Designing a minibinder against a Bacteroidota DUF1805 domain-containing protein

A methionine on one of the target's strands marks this site, its flexible, sulfur-containing side chain forming part of a nonpolar patch with acidic residues nearby. The target is a DUF1805 domain-containing protein from Bacteroidota, and the binder is a helical minibinder of 67 residues. All structures and outcomes here are computed predictions, judged at the interface, rather than measurements.

Target sequence: MNFEGKEFTAYSIPTTNTNVLLIEAEKGMLGCGYLNIEIANKVNDVCAIVTGVKTPDDMLSAKVVAVSNEAAKMGIKEGMTGKEALLLMS

Starting binder: SKQEYDIEAFRKLLDEVAKKKGVKVTRAMAFVLYQIFLPETAPDGGEVTRSEALRLISNLLDKMLSQ

Computed backbone of the complex, before any changes:
Amino acid sequence: MNFEGKEFTAYSIPTTNTNVLLIEAEKGMLGCGYLNIEIANKVNDVCAIVTGVKTPDDMLSAKVVAVSNEAAKMGIKEGMTGKEALLLMS
Amino acid sequence: SKQEYDIEAFRKLLDEVAKKKGVKVTRAMAFVLYQIFLPETAPDGGEVTRSEALRLISNLLDKMLSQ
Repeated sequence: MNFEGKEFTAYSIPTTNTNVLLIEAEKGMLGCGYLNIEIANKVNDVCAIVTGVKTPDDMLSAKVVAVSNEAAKMGIKEGMTGKEALLLMS
Repeated sequence: SKQEYDIEAFRKLLDEVAKKKGVKVTRAMAFVLYQIFLPETAPDGGEVTRSEALRLISNLLDKMLSQ
């Protein structure tokens, strides 16, 4: 997926319970509510979490509900859109 | 023998599988795959053999890359 001159890689991974969603940026990732932000903190990953999403496209307009410590250093905050978060980690 | 896999042990197995498949694994991929892997080992005992772990990882990586 491409926007604002930047490229992002989207994944939708089927599991027994749900599809696990991820969008990878140059310097970090945007994940769905399946993913645990404290694991990102343990390994010092740049990660933001959105919820209530069914597809990677849904994630762009959804609101960030959790931010890893490294993501916060890039200015990523709860309440911004997934798209805004992805642009900050690119 | 069966064991629990922390993220470091998991990453070693993931790298082994990825090398055999000729694919590159990013930190983001490893992060997501670990969090899918753990629940799939945990419900019935929390431990799996190395062969079982490699099979689970191989299947998860294939699903991820089939996009």

At the start, the binder's second helix makes most of the contacts. Its Phe31 lies against that methionine, Met29, and target Leu35, Ile39, Ala40 and Cys47, while its Val32, Gln35 and Ile36 cover neighboring surface. The third helix and tail meet the target strand from Tyr11 to Pro14. Each step makes substitutions in the incumbent, meaning the best binder so far.

The short version for step 1, P39L with M64Y: likely much worse binding. Binder Met64, in the third helix, rests on target Tyr11 and Ile13, while binder Pro39, in the second, only grazes target Tyr34. The variant cannot be placed reliably on the target, so its contacts are unknown. A rigid ring may fit poorly where methionine can bend, but either substitution could be responsible. The starting design remains the incumbent.

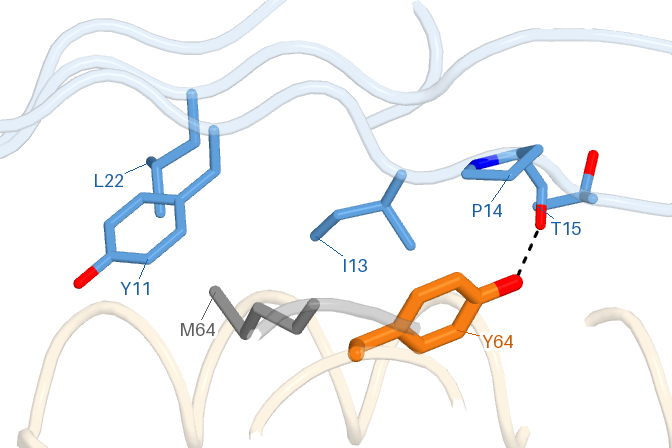
M64Y near target Tyr11, Ile13, Pro14, Thr15 and Leu22, with the old side chain gray, the new one orange and target residues blue. Each close-up shows one of several predicted models, with close polar atoms joined by dashes; the text goes by what most predictions agree on, which may be fewer bonds.

Once P39D and D44M are made in step 2, the binder is predicted to grip the target more tightly than the incumbent does. Binder Asp39 lies against target Tyr34 and hydrogen bonds to it, something proline's side chain cannot do. Binder loop position 44 has no lasting contact before or after. The new bond is a plausible explanation, though the substitutions are not tested apart. Both carry forward.

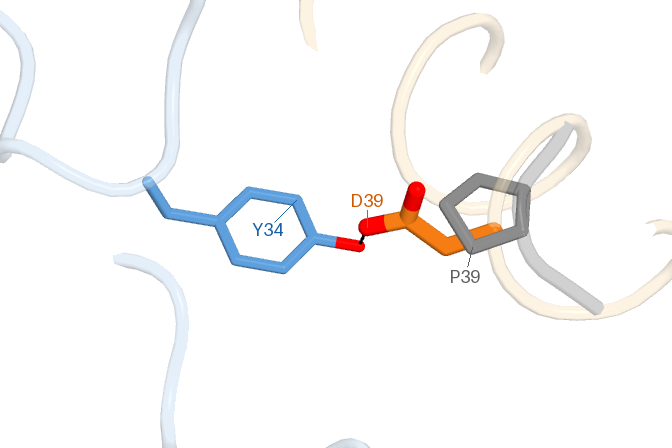
P39D beside target Tyr34.

There is reason to expect that step 3, F31P with D39Q, makes binding far weaker. Binder Pro31 touches only target Val43, abandoning the patch the phenyl ring covered, and proline probably distorts the helix too. Binder Gln39 stays against target Tyr34 without the hydrogen bond. Binder Ala28 also loses target Glu24 and Met29, suggesting a wider shift. Neither substitution is kept.

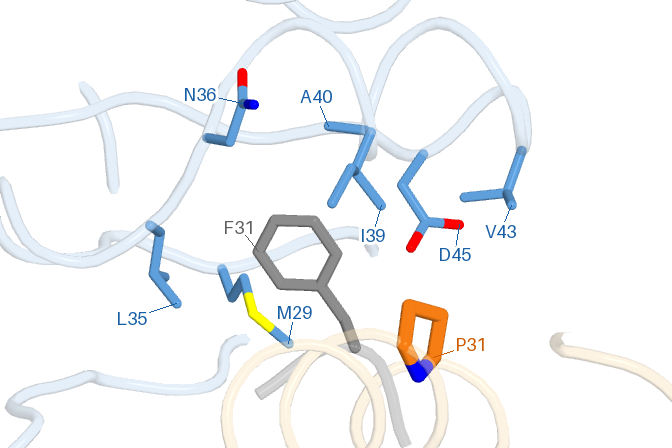
F31P among target Met29, Leu35, Ile39, Ala40 and Val43.

The short version for step 4, R27Q with I36M: likely worse binding. In the second helix, binder Arg27 forms a salt bridge with target Asp45 and a hydrogen bond to the backbone of target Val43. Neutral glutamine hydrogen bonds to Asp45 but gives up the charge pairing and the backbone bond. Binder Ile36 touches target Ile13, Thr15, Val20 and Tyr34, whereas methionine misses Thr15. Either loss could matter, and the incumbent stays.

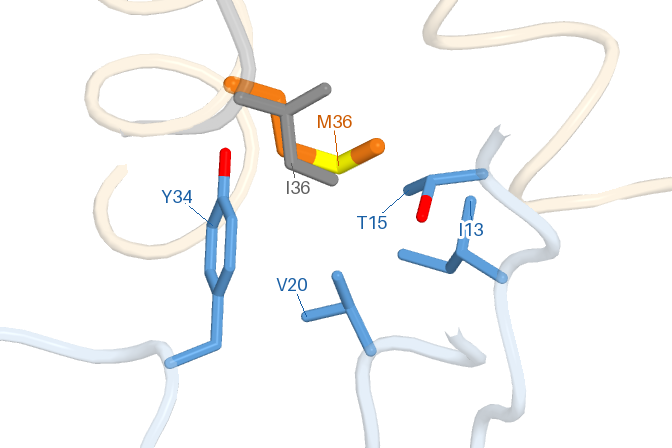
I36M with target Ile13, Thr15, Val20 and Tyr34.

With F31N and D39P in step 5, the binder is expected to hold the target far more loosely. Binder Asn31 touches target Val43 and hydrogen bonds to target Asp45, but leaves the nonpolar patch. Restoring binder Pro39 removes the bond to target Tyr34. A small polar side chain seems a poor exchange for a ring that shields greasy surface from water, although the two losses are confounded. The pair is dropped.

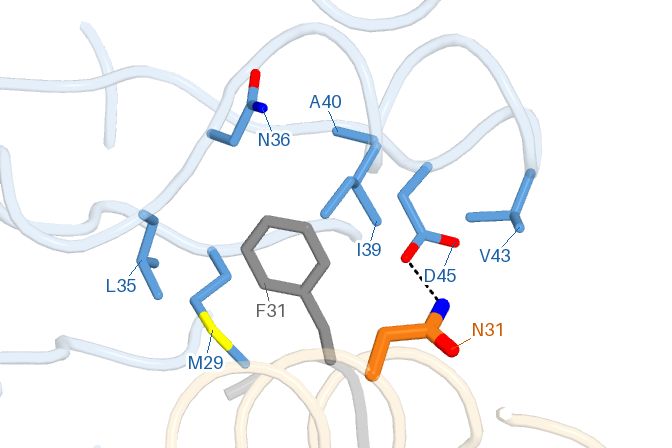
F31N near target Met29, Leu35, Ile39, Val43 and Asp45.

Step 6 brings E40W and Q67L, and there is reason to expect much weaker binding. Binder Glu40, in the second helix, skims target Thr15 and Thr16, and the binder's terminal Gln67 hydrogen bonds to the backbone of target Ser12. Neither replacement finds a steady partner, so the added hydrophobic surface apparently goes unused. The contacts hardly explain so large a drop. The incumbent stands.

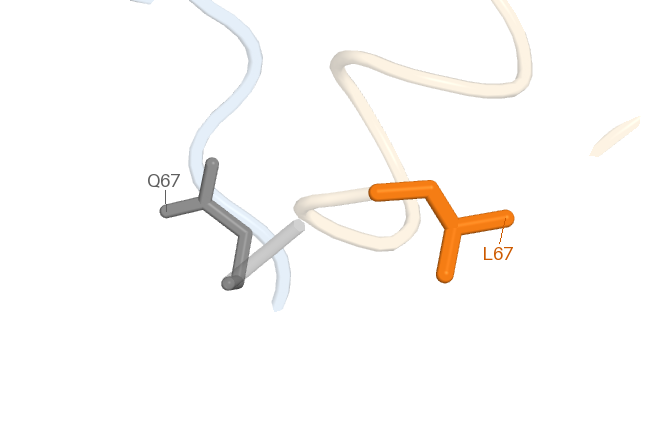
Q67L, with the old binder laid onto the new pose and no target residue close enough to draw.

The short version for step 7, D39E with K63Q: likely no change. Binder position 63, in the third helix, leans on target Pro14 as either lysine or glutamine, so that contact seems not to need a charge. Binder Glu39 touches target Tyr34 without hydrogen bonding, while binder Glu40 gains bonds to target Thr16, perhaps compensating. Neither substitution is adopted.

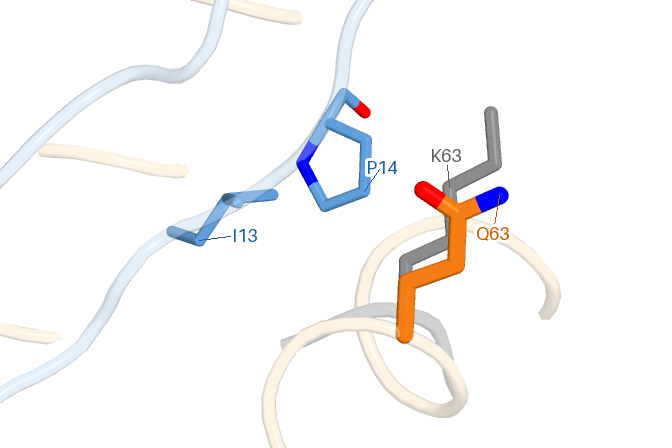
K63Q beside target Ile13 and Pro14.

Once I7L and R27K are made in step 8, the modelled grip is looser than the incumbent's. Binder Leu7, in the first helix, meets target Val43 as isoleucine did. Binder Lys27 preserves the salt bridge to target Asp45 but lacks the bond to the Val43 backbone. Together with step 4, this suggests that arginine's branched head does more than supply charge, though neither step isolates it. Both substitutions are discarded.

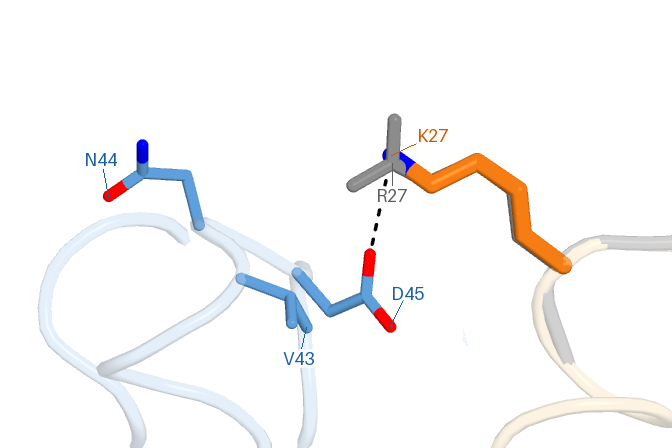
R27K with target Val43, Asn44 and Asp45.

There is reason to expect that F31W with M64L, step 9, makes binding far weaker. These replace the binder's contacts with both the target's Met29 patch and its Tyr11 and Ile13, and no trustworthy bound arrangement emerges. Tryptophan may be too bulky, or branched leucine may fit less well than methionine. Staying hydrophobic is apparently not enough, and the incumbent is retained.

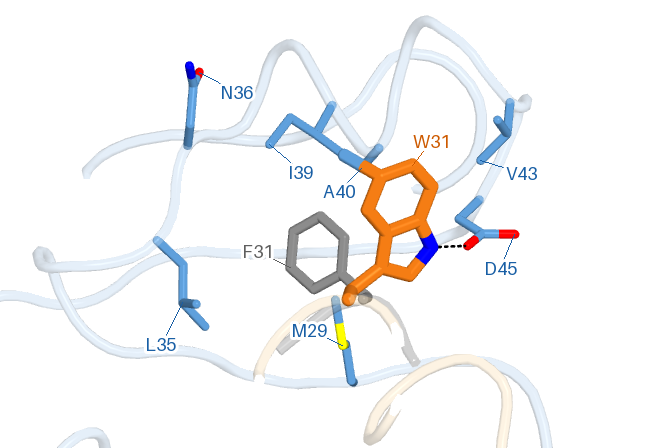
F31W among target Met29, Leu35, Ile39, Ala40 and Val43.

The short version for step 10, V32A with S58A: likely better binding. Binder Val32 sits against target Ile13, Leu22 and Leu35, which alanine only brushes. Binder position 58, in the third helix, has no regular target contact either way. The contacts do not explain the gain. Alanine favors helices more than valine or serine does, and a smaller residue at 32 might ease crowding. Both substitutions join the incumbent.

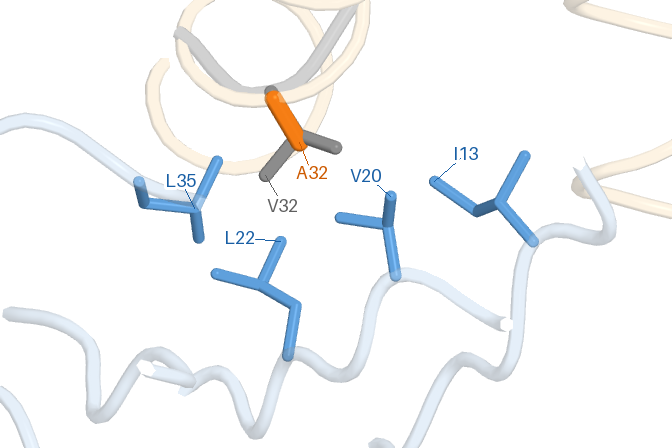
V32A facing target Ile13, Val20, Leu22 and Leu35.

After K12E and A18G in step 11, the binder is predicted to hold on more tightly than the incumbent. Both positions belong to its first helix, and neither engages the target steadily before or after. The first substitution reverses a charge and the second adds backbone flexibility, so an indirect effect is possible, but no contact accounts for it. Both carry forward.

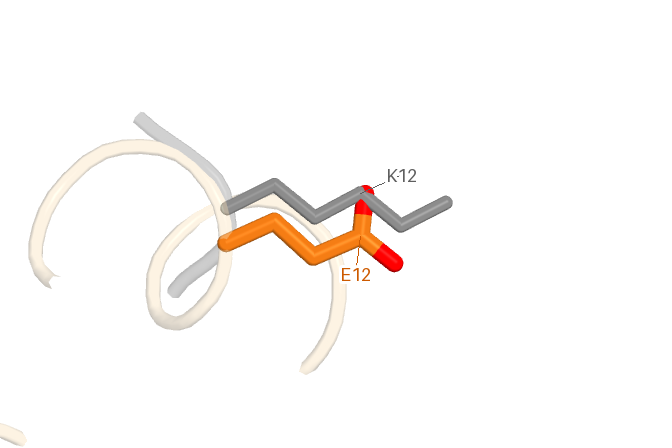
K12E, with no target residue near enough to draw.

Step 12, D15E with Q67N, is expected to make binding neither stronger nor weaker. In this incumbent, binder Gln67 touches target Tyr11 and Ser12 and bonds to the Ser12 backbone. The shorter asparagine trades all that for contact with target Pro14, suggesting an adaptable tail. Binder position 15, in the first helix, remains acidic and without a steady partner. The incumbent stays.

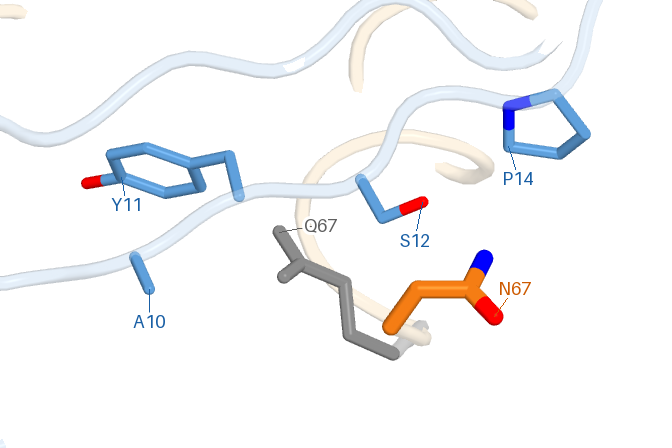
Q67N near target Ala10, Tyr11, Ser12 and Pro14.

The short version for step 13, E8D with Q67N: likely no change in binding. Binder Glu8, in the first helix, only grazes target Val43, and the shorter aspartate makes no lasting contact. Binder Asn67 again moves to target Pro14. Such a marginal touch at position 8 probably contributes little. Neither substitution is kept.

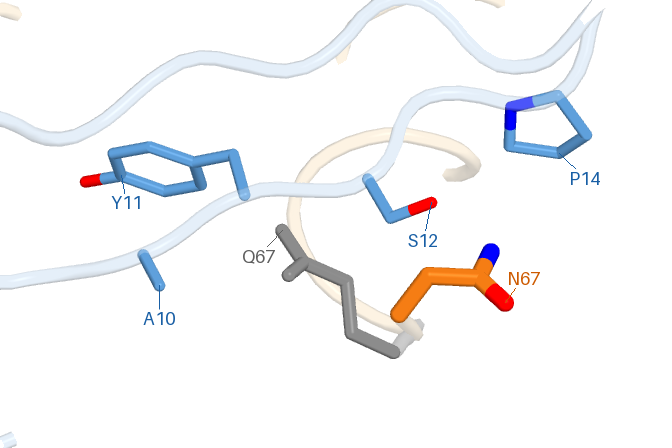
Q67N alongside target Ala10, Tyr11, Ser12 and Pro14.

Once E4S and Q67N are made in step 14, the predicted grip is about as tight as the incumbent's. Binder position 4, in the opening loop, loses a negative charge but has no stable target contact to lose. The binder's tail makes the same exchange of target Tyr11 and Ser12 for Pro14. The incumbent is unchanged.

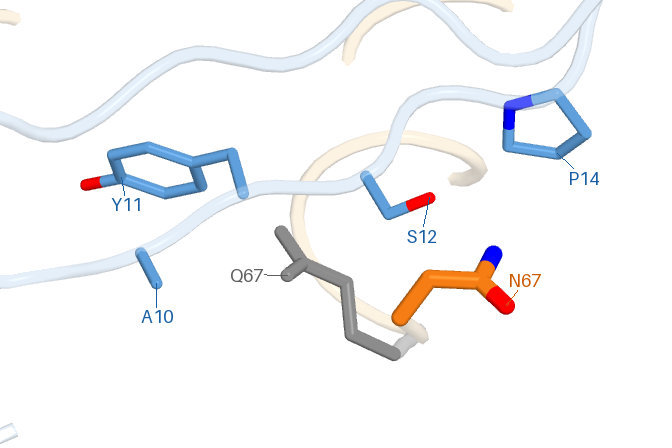
Q67N with target Ala10, Tyr11, Ser12 and Pro14.

There is reason to expect that step 15, R11I with I36K, weakens binding greatly. In the incumbent's first helix, Arg11 lies against target Val43 and forms a salt bridge with target Asp45, and isoleucine does neither. Binder Lys36 keeps target Thr15 and Tyr34 but loses Ile13 and Val20, nonpolar residues ill suited to a charged neighbor. Binder Arg27 also loses its bond to the Val43 backbone. Both regions may contribute, and the pair is rejected.

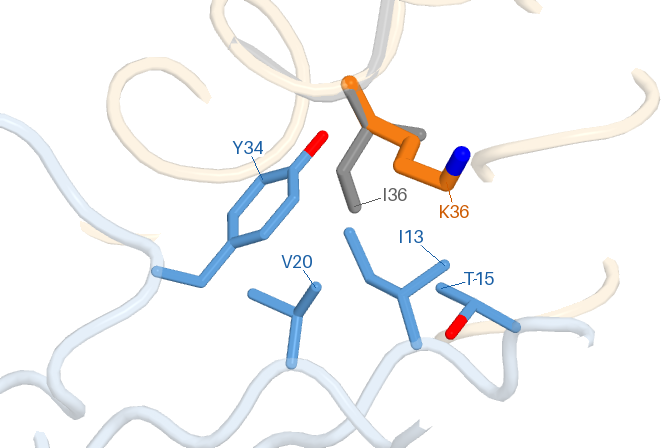
I36K with target Ile13, Thr15, Val20 and Tyr34.

The short version for step 16, E4S with I57L: likely worse binding. Neither binder position contacts the target consistently, yet the salt bridge from binder Arg11 to target Asp45 disappears. Since E4S is tolerated in step 14, I57L in the third helix is the likelier cause, perhaps through altered packing within the binder. The incumbent stays.

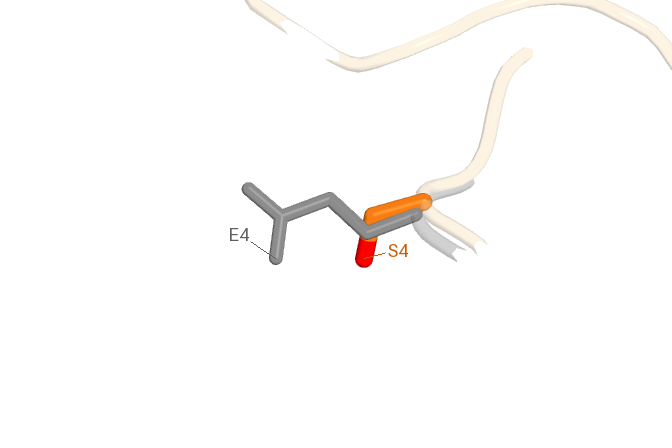
E4S, with no target residue within drawing range.

With T49S and Q67N in step 17, the binder is expected to grip about as tightly as the incumbent. Binder loop position 49 loses a methyl group, keeps its hydroxyl and has no steady target partner in either form. Binder Asn67 once more settles on target Pro14. Neither substitution carries forward.

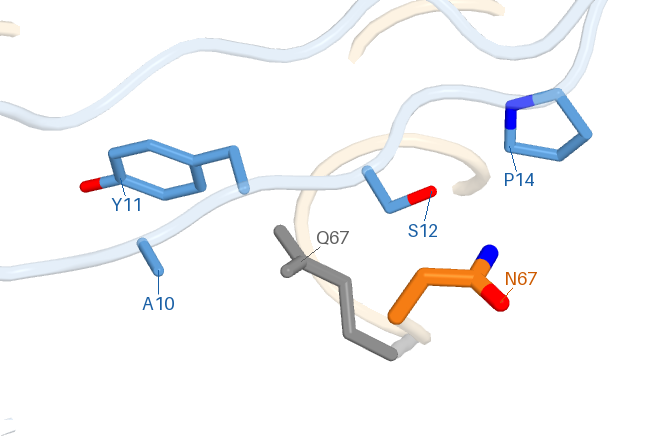
Q67N beside target Ala10, Tyr11, Ser12 and Pro14.

Step 18 pairs F10A with Q67N, and there is reason to expect weaker binding. Binder Asn67 makes the same move to target Pro14 that is tolerated with other partners, which points toward F10A. Binder position 10 has no steady target contact before or after, but removing a large ring from the first helix could loosen the fold. The pair is dropped.

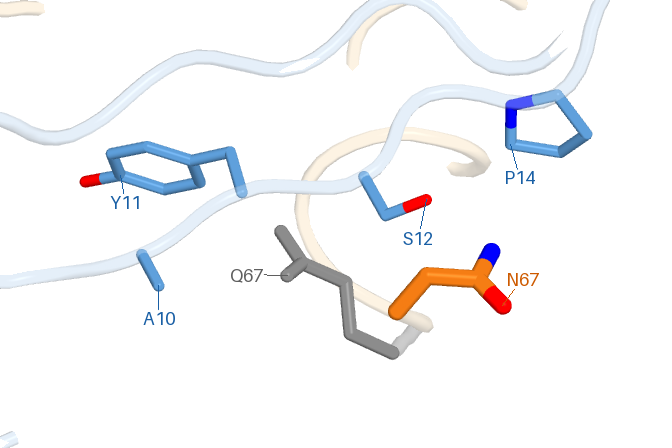
Q67N and target Ala10, Tyr11, Ser12 and Pro14.

The best design overall is the incumbent from step 11, carrying K12E, A18G, V32A, P39D, D44M and S58A. It is predicted to bind far better than the start, and its interface is modelled with confidence.

Final binder: SKQEYDIEAFRELLDEVGKKKGVKVTRAMAFALYQIFLDETAPMGGEVTRSEALRLIANLLDKMLSQ

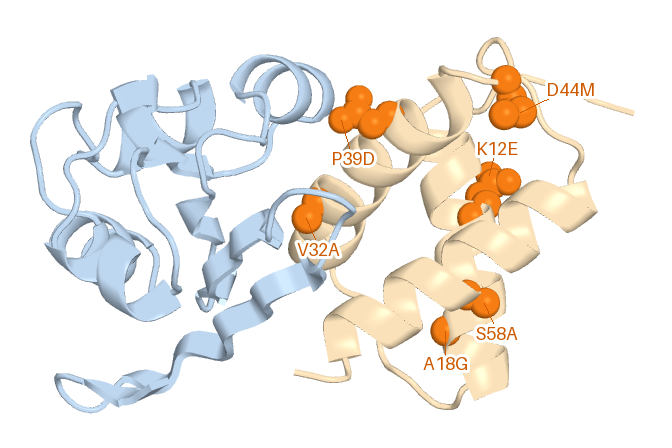
The whole final complex, with the target pale blue, the binder pale orange and side chains that differ from the start as orange spheres.

For this target, the predictions favor a closely fitted nonpolar center: binder Phe31 on the target's Met29 patch, binder Ile36 against target Ile13 and Val20, and binder Met64 on target Tyr11 and Ile13. Around it, they favor arginines at binder positions 11 and 27 facing target Asp45, a short hydrogen bond acceptor at 39 for target Tyr34, and a small alanine at 32. Binder Thr26 and Gln35 add hydrogen bonds to target Glu24 and the Asn36 backbone, respectively, though neither is varied. Binder positions 63 and 67 appear to accept other polar residues.

Because substitutions come in pairs, these preferences are inferences. With that caveat, the predictions favor avoiding proline, asparagine or tryptophan at binder position 31, a charge at 36, and replacements for Met64 or either arginine. They also favor leaving binder Phe10 and Ile57 alone, since residues without a target contact may still hold the interface in shape.